Side-chain recognition in a minibinder for a thiazole synthesis protein

The target is the bacterial 4-methyl-5(beta-hydroxyethyl)-thiazole monophosphate synthesis protein.

Target sequence: MSKKVLIPLAQGFEEAEFIGIADVLKRAKELNPDLEVVIASLNSELLVKGANSISIKADCSIEDVDIENLDAIALAGGFEGMMNLKNSNVILNIIKQLHSKNKIVAAICASPIVLNEAGVLEGEFACYPSCEVGLNGNRVNKAVVVNKNVITSAGPATAILFGLELAKKLCGDEIYQKLYEGMLLPLTK

Starting binder sequence: MDEELEELLREIERILRKYMNERDAEQQVRYLRSLAEEAESFEEFREVAEQFVESLLEEFKELRQ

In silico complex, binder last:
């Protein structure tokens, strides 16, 4: 069964977090060709500048994404990137629709704020310290938190672990374990 | 003009710059300013801002141990 994951690119996205998601999921696709990874800009401009001035070219604009067939959305952080995502009714609507279907909604660093804006944040979650103030639920000091269909993570250094958890949810434990070992995660302990 | 707000934000930015580069501190202050615009009063915003700073400082203190 094919799975389709959307990774939005907003002006001011955190580059390490975006790459942690996209690189891991693209590796998962090599092991499970039915996985589709879509990188979409929020507007017609495909070249998106990150928080540290590293630019990434999106595959398409969010306007061209078939939202009825998404299985996941994964949000990189960056405060400017987060605010641009939070101010996008398209992004908020995608999150709400996916959550209502028990599909994966995921955010790292500051971007759990966007999940809260969409009304889907509850229970335990991870985020960059301080970003939890005023949000629904309880921040825990963990690299990645899985609460039903909501996956959250803390920041740039946890981004590969966040991507690995997404790969596990989308492609299963065998692919997760191959990527964990192949990306040398045991050496980071 | 809301001089109390600007004074508080300058103080917060000064604290943030002890732990992060200038650009990251500026971005977090911009986020806090957006929260201030949504708050019903300066006192409501001040309570949120104090919690924001306290959460950050507590985490960085633990990391330094």
């Amino acid at each position: 069964m094919s799975k389709k994951v959307l990774i939005p690119l907003a002006q001011g996205f955190e580059e390490a977090e975006f790459i942690g998601i996209a690189d891991v999921l693209k590796r998962a696709k090599e092991l499970n060709p039915d996985l589709e990874v879509v990188i979409a800009s929020l507007n017609s401009e495909l070249l998106v500048k990150g928080a540290n001035s590293i630019s990434i070219k999106a595959d398409c604009s969010i306007e061209d994404v078939d939202i009825e067939n998404l299985d996941a959305i994964a949000l990189a952080g960056g405060f400017e990137g987060m605010m641009n995502l939070k101010n996008s009714n398209v992004i908020l609507n995608i999150i709400k629709q996916l959550h209502s279907k028990n599909k994966i909604v995921a955010a790292i660093c500051a971007s759990p704020i966007v999940l809260n804006e969409a009304g889907v944040l509850e229970g335990e979650f991870a985020c960059y310290p301080s970003c939890e103030v005023g949000l629904n639920g309880n921040r825990v000091n963990k690299a990645v938190v899985v609460n039903k269909n909501v996956i959250t993570s803390a920041g740039p250094a946890t981004a590969i672990l966040f991507g690995l958890e997404l790969a596990k949810k989308l492609c299963g434990d065998e692919i997760y374990q191959k990527l964990y070992e192949g990306m040398l995660l045991p050496l980071t302990k | 003009m809301d001089e109390e707000l600007e004074e508080l934000l300058r103080e917060i930015e000064r604290i943030l710059r002890k732990y992060m580069n200038e650009r990251d501190a500026e971005q977090q202050v911009r986020y806090l300013r957006s929260l201030a615009e949504e708050a019903e009063s300066f006192e409501e915003f001040r309570e949120v801002a104090e919690q924001f700073v306290e959460s950050l400082l507590e985490e960085f203190k633990e990391l330094r141990q």

All structures and outcomes described here are model predictions, not experimental measurements.

Step 1. R30M/E59D vs. the starting design: stronger predicted binding. Binder position 30 has no stable contact as either residue. On helix 3, Glu59 lies against target Pro129, pairs with Arg139 and hydrogen-bonds to Asn141. The shorter Asp59 keeps Pro129 and the salt bridge but exchanges Asn141 for the Ser130 backbone, despite approaching the like-charged Glu132. Binder Gln28 also gains a hydrogen bond to target Ser130. Neither swap can be credited alone, and both enter the running best.

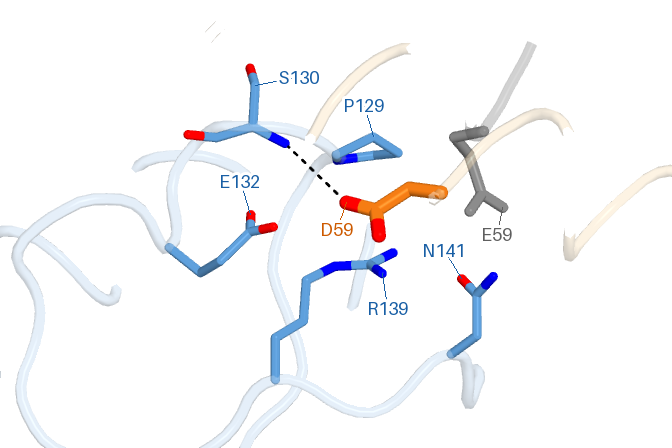
E59D near target Pro129, Ser130, Glu132, Arg139 and Asn141, with the old side chain gray, the new one orange and target residues blue. Here and below, any dashes link polar atoms that lie close in one sampled model; a bond that most other predictions lack is treated as absent in the text.

Step 2. For Q27R/F52A, computed binding is weaker than that of the running best. On binder helix 2, Gln27 only grazes target Phe79 and Glu80, whereas Arg27 forms a salt bridge with Glu80. On helix 3, however, Phe52 rests on target Ser130 and the small Ala52 scarcely reaches it. Lost hydrophobic bulk may outweigh the new ion pair, or arginine may itself fit poorly. Both swaps are dropped.

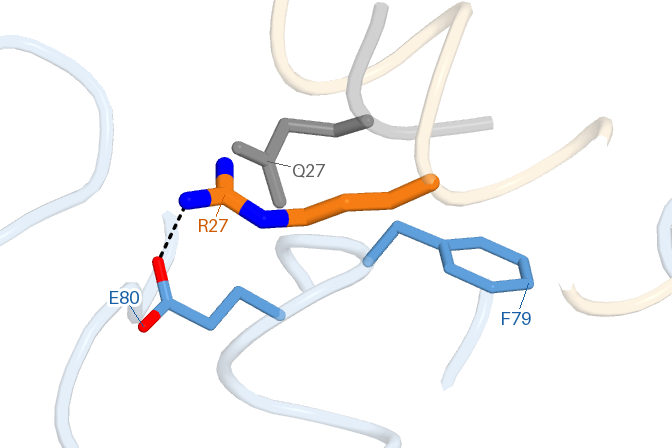
Q27R beside target Phe79 and Glu80.

Step 3. The model estimates that Q27E/L56F/D59Y leaves binding about unchanged. Binder Glu27 remains as marginal as the glutamine. Leu56 sits against target Pro129 and Ser130, while Phe56 meets Tyr128 instead. Binder Tyr59 lies along target Pro129 and Asn141, giving up the aspartate's salt bridge and backbone hydrogen bond but escaping Glu132. Gains and losses may cancel, and the running best stands.

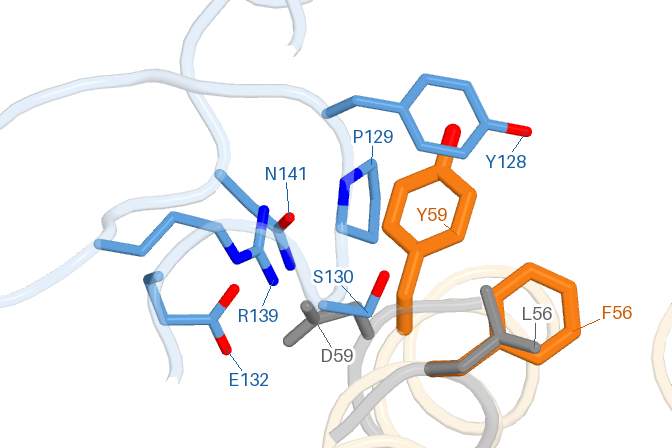
D59Y and L56F among target Tyr128, Pro129, Ser130, Glu132, Arg139 and Asn141.

Step 4. For E62H, the predicted call is reduced binding. Glu62, on binder helix 3, hydrogen-bonds to target Asn141, but His62 finds no lasting partner. Nearby, binder Asp59 loses its bond to the target's Ser130 backbone. The glutamate therefore seems to help seat this end of the helix, and it is retained.

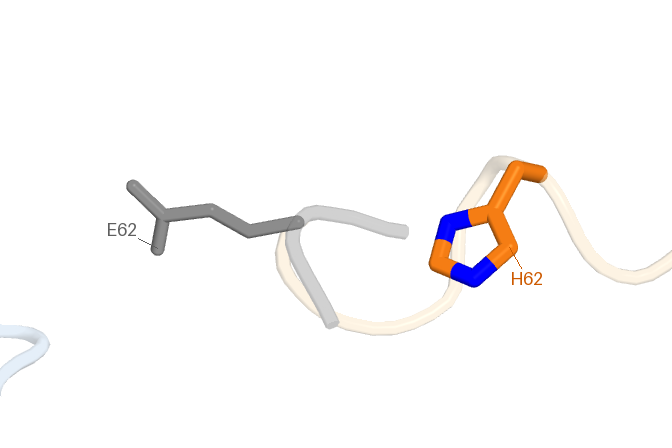
E62H, with the old binder laid onto the new pose and no target residue close enough to draw.

Step 5. R23F/Q28I/Y31H vs. the running best: far weaker predicted binding. The variant cannot be placed reliably on the target, so its contacts are unknown. All three swaps lie on binder helix 2. Arg23 and Gln28 supply hydrogen bonds, to the target's Ala51 backbone and Ser130 respectively, that the nonpolar replacements cannot make. Tyr31 nestles among target Phe79, Met82, Met83 and Ile113, a hydrophobic patch that the smaller, more polar histidine may fill poorly. The causes cannot be separated, and the set is discarded.

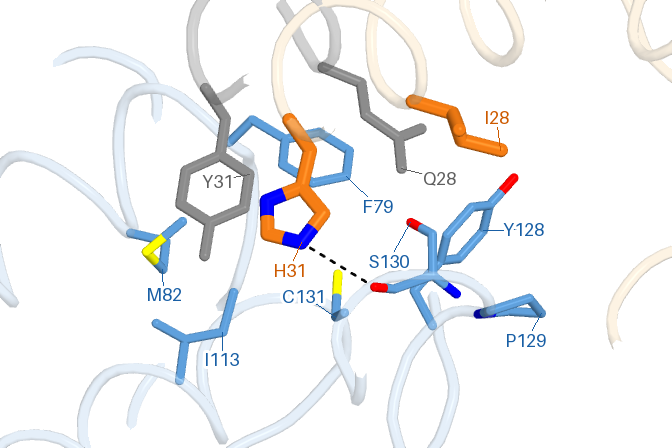
Y31H and Q28I near target Phe79, Met82, Ile113 and Tyr128 through Cys131.

Step 6. The F52I/D59Y variant is expected to bind more strongly than the running best. Binder Ile52 meets target Val133 rather than Ser130, a natural pairing of branched aliphatic groups. Binder Tyr59 keeps only the contact with target Pro129, so the Arg139 salt bridge appears dispensable. On helix 2, Met30 now reaches target Glu80 and Met83, and Glu38 pairs with target Lys86. Tyr59 brings no net gain among the swaps of step 3, so its share here is uncertain. Both swaps carry forward.

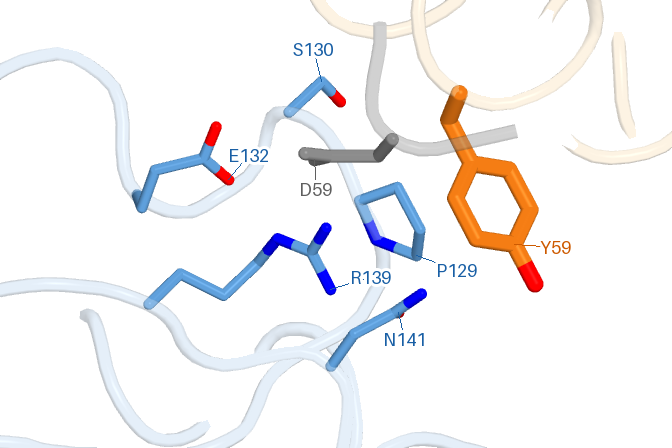
D59Y near target Pro129, Ser130, Glu132, Arg139 and Asn141.

Step 7. The model estimates that Q27Y diminishes binding. Where binder Gln27 only brushes target Phe79 and Glu80, the tyrosine lies against both, and binder Gln28 recovers its hydrogen bond to target Ser130. These added contacts do not explain the loss. Possibly a large side chain here hinders the seating of helix 2. The swap is dropped.

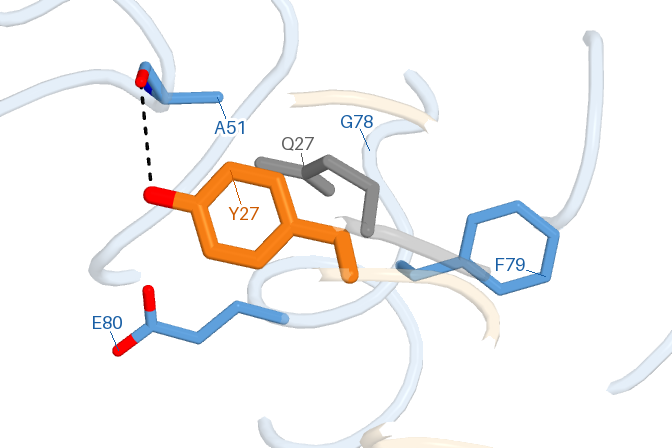
Q27Y beside target Ala51, Gly78, Phe79 and Glu80.

Step 8. For R23D/Q28E, the prediction is reduced binding. Binder Arg23 hydrogen-bonds to the target's Ala51 backbone, whereas the short Asp23 cannot donate that bond and only skims Asn52. Binder Glu28 keeps the glutamine's contact with target Phe79 and bonds to Ser130. The lost arginine may be responsible, or the cost of putting a carboxylate against an aromatic ring. Neither swap is kept.

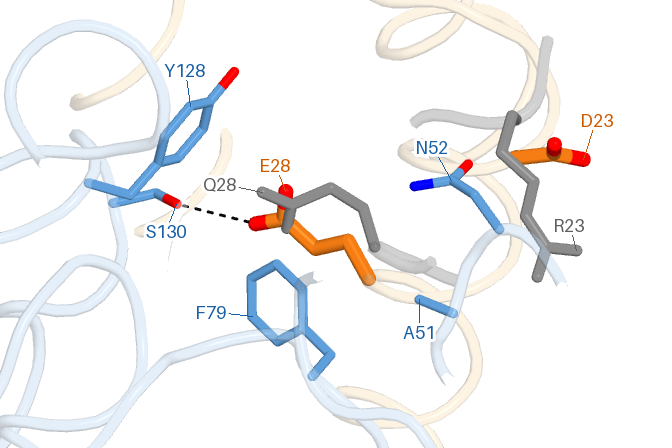
Q28E and R23D near target Ala51, Asn52, Phe79, Tyr128 and Ser130.

Step 9. M20Y/Y31L/I52L/Y59L vs. the running best: much weaker computed binding. No dependable placement emerges. In the running best, the binder's loop residue Met20 is barely within reach of target Tyr128, Ile52 meets Val133, Tyr59 meets Pro129, and Tyr31 lies among Phe79, Met82 and Ile113. Both variants that have lost their placement lack Tyr31, hinting that its ring matters, although other swaps accompany it each time. The set is discarded.

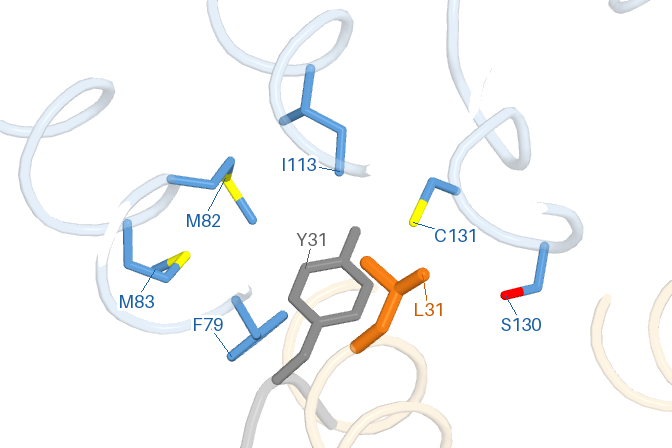
Y31L among target Phe79, Met82, Met83, Ile113, Ser130 and Cys131.

Step 10. With Q27G, modelled binding is stronger than that of the running best. Binder Gly27 has only a faint contact with target Phe79, but other binder residues gain: Gln28 bonds to target Ser130, Tyr31 regains Met83, and Tyr59 reaches Asn141. Glycine usually destabilizes a helix, yet here the missing side chain may let helix 2 settle more closely. That reading fits the losses seen with arginine and tyrosine. Gly27 joins the running best.

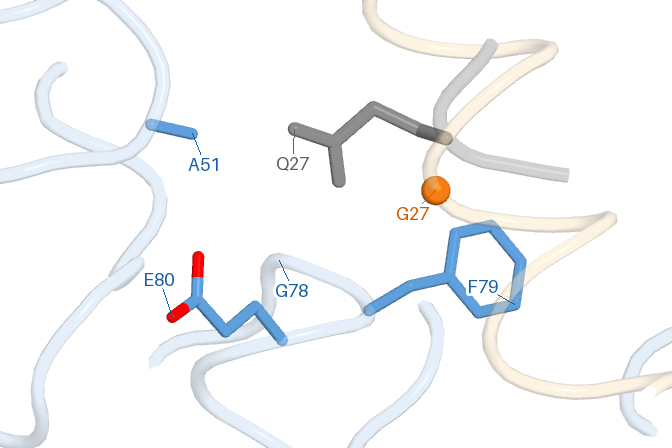
Q27G beside target Ala51, Gly78, Phe79 and Glu80.

Step 11. The model estimates that N21T/Q28L/S55K boosts binding. Binder position 21, in a loop, has no persistent contact before or after. Leu28 gives up the glutamine's hydrogen bond to target Ser130 but offers Phe79 a fully nonpolar partner. On helix 3, Ser55 touches target Ser130 and bonds to Glu132, while Lys55 loses that bond and lays its long chain across Ser130 and Val133. Better hydrophobic coverage is a plausible shared explanation, and all three swaps carry forward.

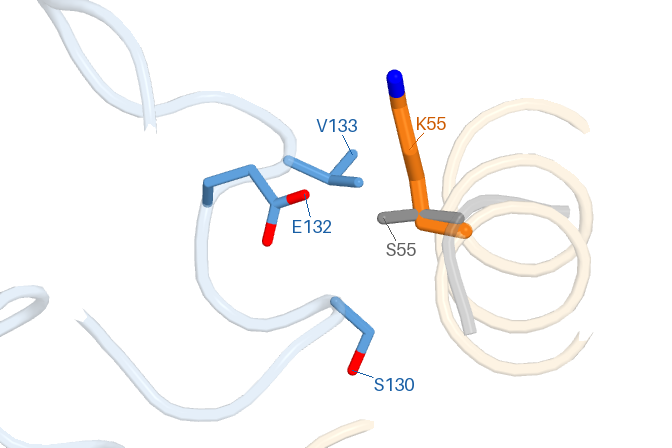
S55K near target Ser130, Glu132 and Val133.

Step 12. For I12L/V29I/Q51E/L57V, the predicted call is enhanced binding. Binder positions 12, 29 and 57 have no regular contact with the target in either form, and Glu51 rests on target Val133 just as Gln51 does. The gains appear elsewhere on helix 3: Lys55 forms a salt bridge with target Glu132, Leu56 reaches Tyr128, and Tyr59 hydrogen-bonds to Asn141. Small adjustments within the binder may present this helix better, though no single swap is isolated. All four are adopted.

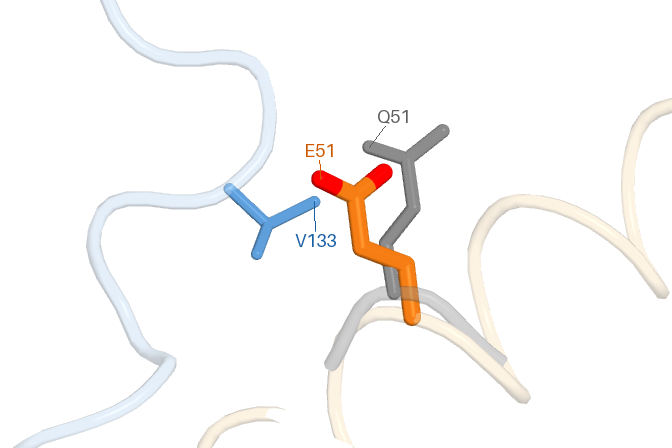
Q51E beside target Val133.

Step 13. V48W/E51F/I52F/Y59E vs. the running best: weaker predicted binding. Binder Trp48, Phe51 and Phe52 all gather on target Val133, with Phe52 also reaching Ser130 and Cys131. Binder Glu59 restores the salt bridge to target Arg139, but loses the tyrosine's hold on Asn141 and approaches the like-charged Glu132. The pairing of binder Glu38 with target Lys86 also disappears. Aromatic crowding or charge repulsion could account for the result, and the set is dropped.

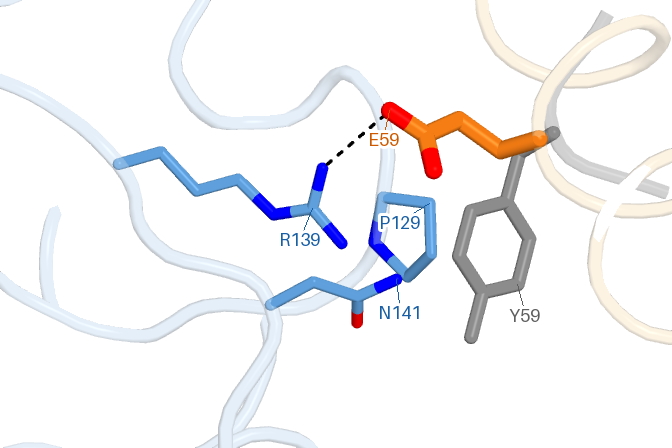
Y59E near target Pro129, Arg139 and Asn141.

Step 14. The R23A/D24G/G27L/K55R variant is computed to bind far more weakly than the running best. Binder Arg23, now resting on target Asn52, and Asp24, at the edge of Phe79, give way to residues with no stable contact. Leu27 restores bulk but only grazes target Ala51 and Phe79. Binder Arg55 preserves the lysine's contacts, including the salt bridge to target Glu132. Suspicion therefore falls mainly on the helix 2 swaps, without singling one out. None is kept.

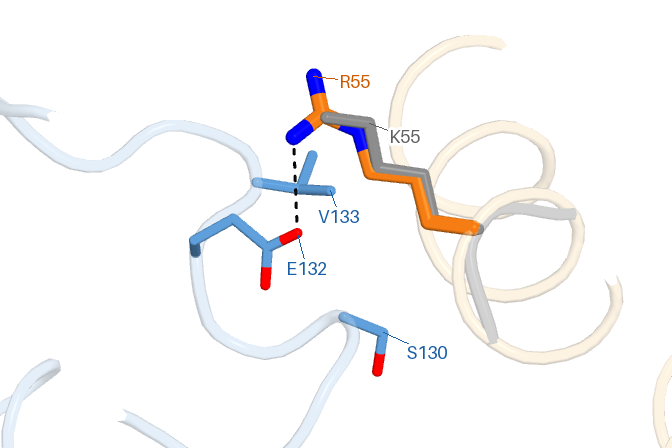
K55R near target Ser130, Glu132 and Val133.

Step 15. The model estimates that Y31Q sharply diminishes binding. Binder Gln31 still touches target Phe79, Met82 and Met83, but no longer reaches Ile113. A flexible, polar amide is presumably a poor substitute for a broad ring in these hydrophobic surroundings. This lone swap isolates the importance of Tyr31 suggested by steps 5 and 9, and the tyrosine stays.

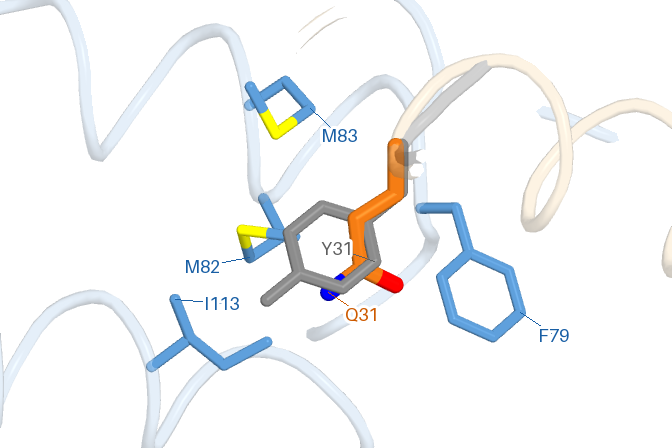
Y31Q among target Phe79, Met82, Met83 and Ile113.

Step 16. For L16I, the prediction is essentially no effect on binding. Neither isomer, on binder helix 1, engages the target. Binder Met20 gains contact with target Tyr128, while Leu56 loses Tyr128 and Pro129, and Lys55 loses its salt bridge to Glu132. These particular contacts may thus be exchangeable at little cost. The running best keeps Leu16.

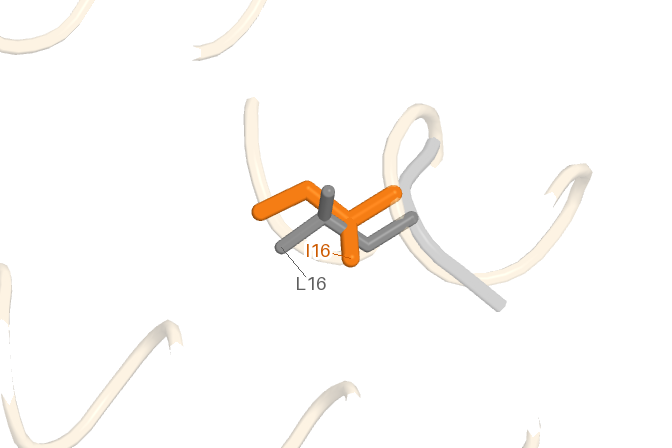
L16I, with no target residue close enough to draw.

Step 17. R10E vs. the running best: equivalent predicted binding. The swap reverses a charge on binder helix 1, but neither residue has a lasting target contact and the interface shows no change. The position appears too remote for its charge to matter, and Arg10 remains.

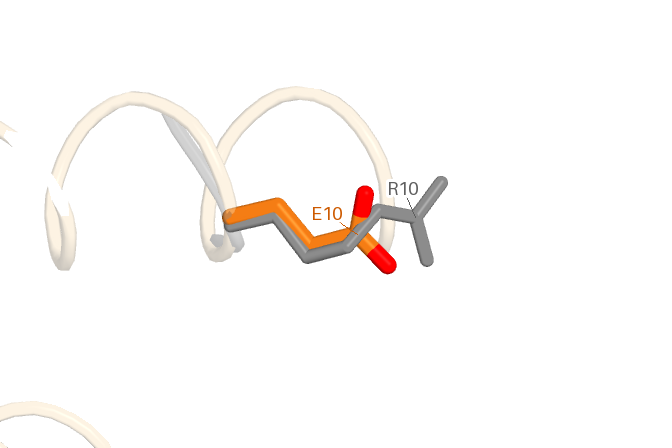
R10E, with no target residue close enough to draw.

The best design overall comes from step 12 and accumulates the swaps of steps 1, 6, 10, 11 and 12. Its interface is modelled with confidence, and its predicted binding is far stronger than that of the starting design.

Final binder sequence: MDEELEELLRELERILRKYMTERDAEGLIMYLRSLAEEAESFEEFREVAEEIVEKLVEYFKELRQ

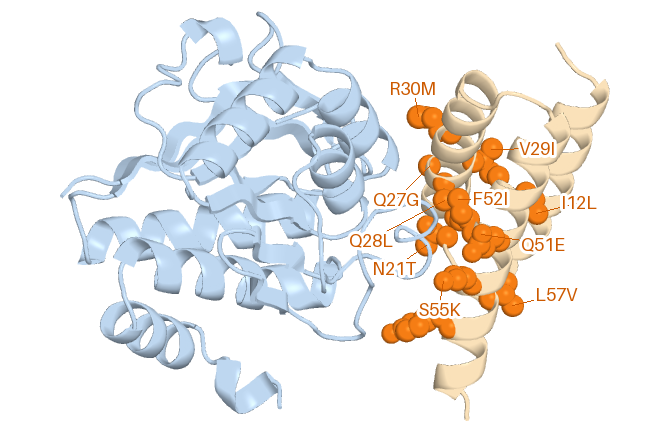
The final complex, with the target pale blue, the binder pale orange and side chains that differ from the start as orange spheres.

The predictions favor a binder that covers two regions of this target. On helix 2, the clearest preference is for Tyr31, whose ring occupies the hydrophobic patch of target Phe79, Met82, Met83 and Ile113. Nonpolar Leu28 and Met30 extend that coverage, while Arg23 lies by target Asn52 and Glu38 pairs with target Lys86. Binder position 27 does best with no side chain.

On helix 3, the favored arrangement has Glu51 and the branched Ile52 against target Val133, a long basic Lys55 beside Glu132, Leu56 along Tyr128 to Ser130, and Tyr59 over Pro129 and Asn141. Most of these residues arrive in groups or are never varied alone, so their individual contributions are less certain. Binder Glu62 is preferred to histidine.

The predictions argue against replacing Tyr31 or putting bulk at position 27 and, more tentatively, against shortening Arg23 or massing aromatic rings around target Val133. Extra contacts and salt bridges do not by themselves improve predicted binding, and a close hydrophobic fit appears to count for more.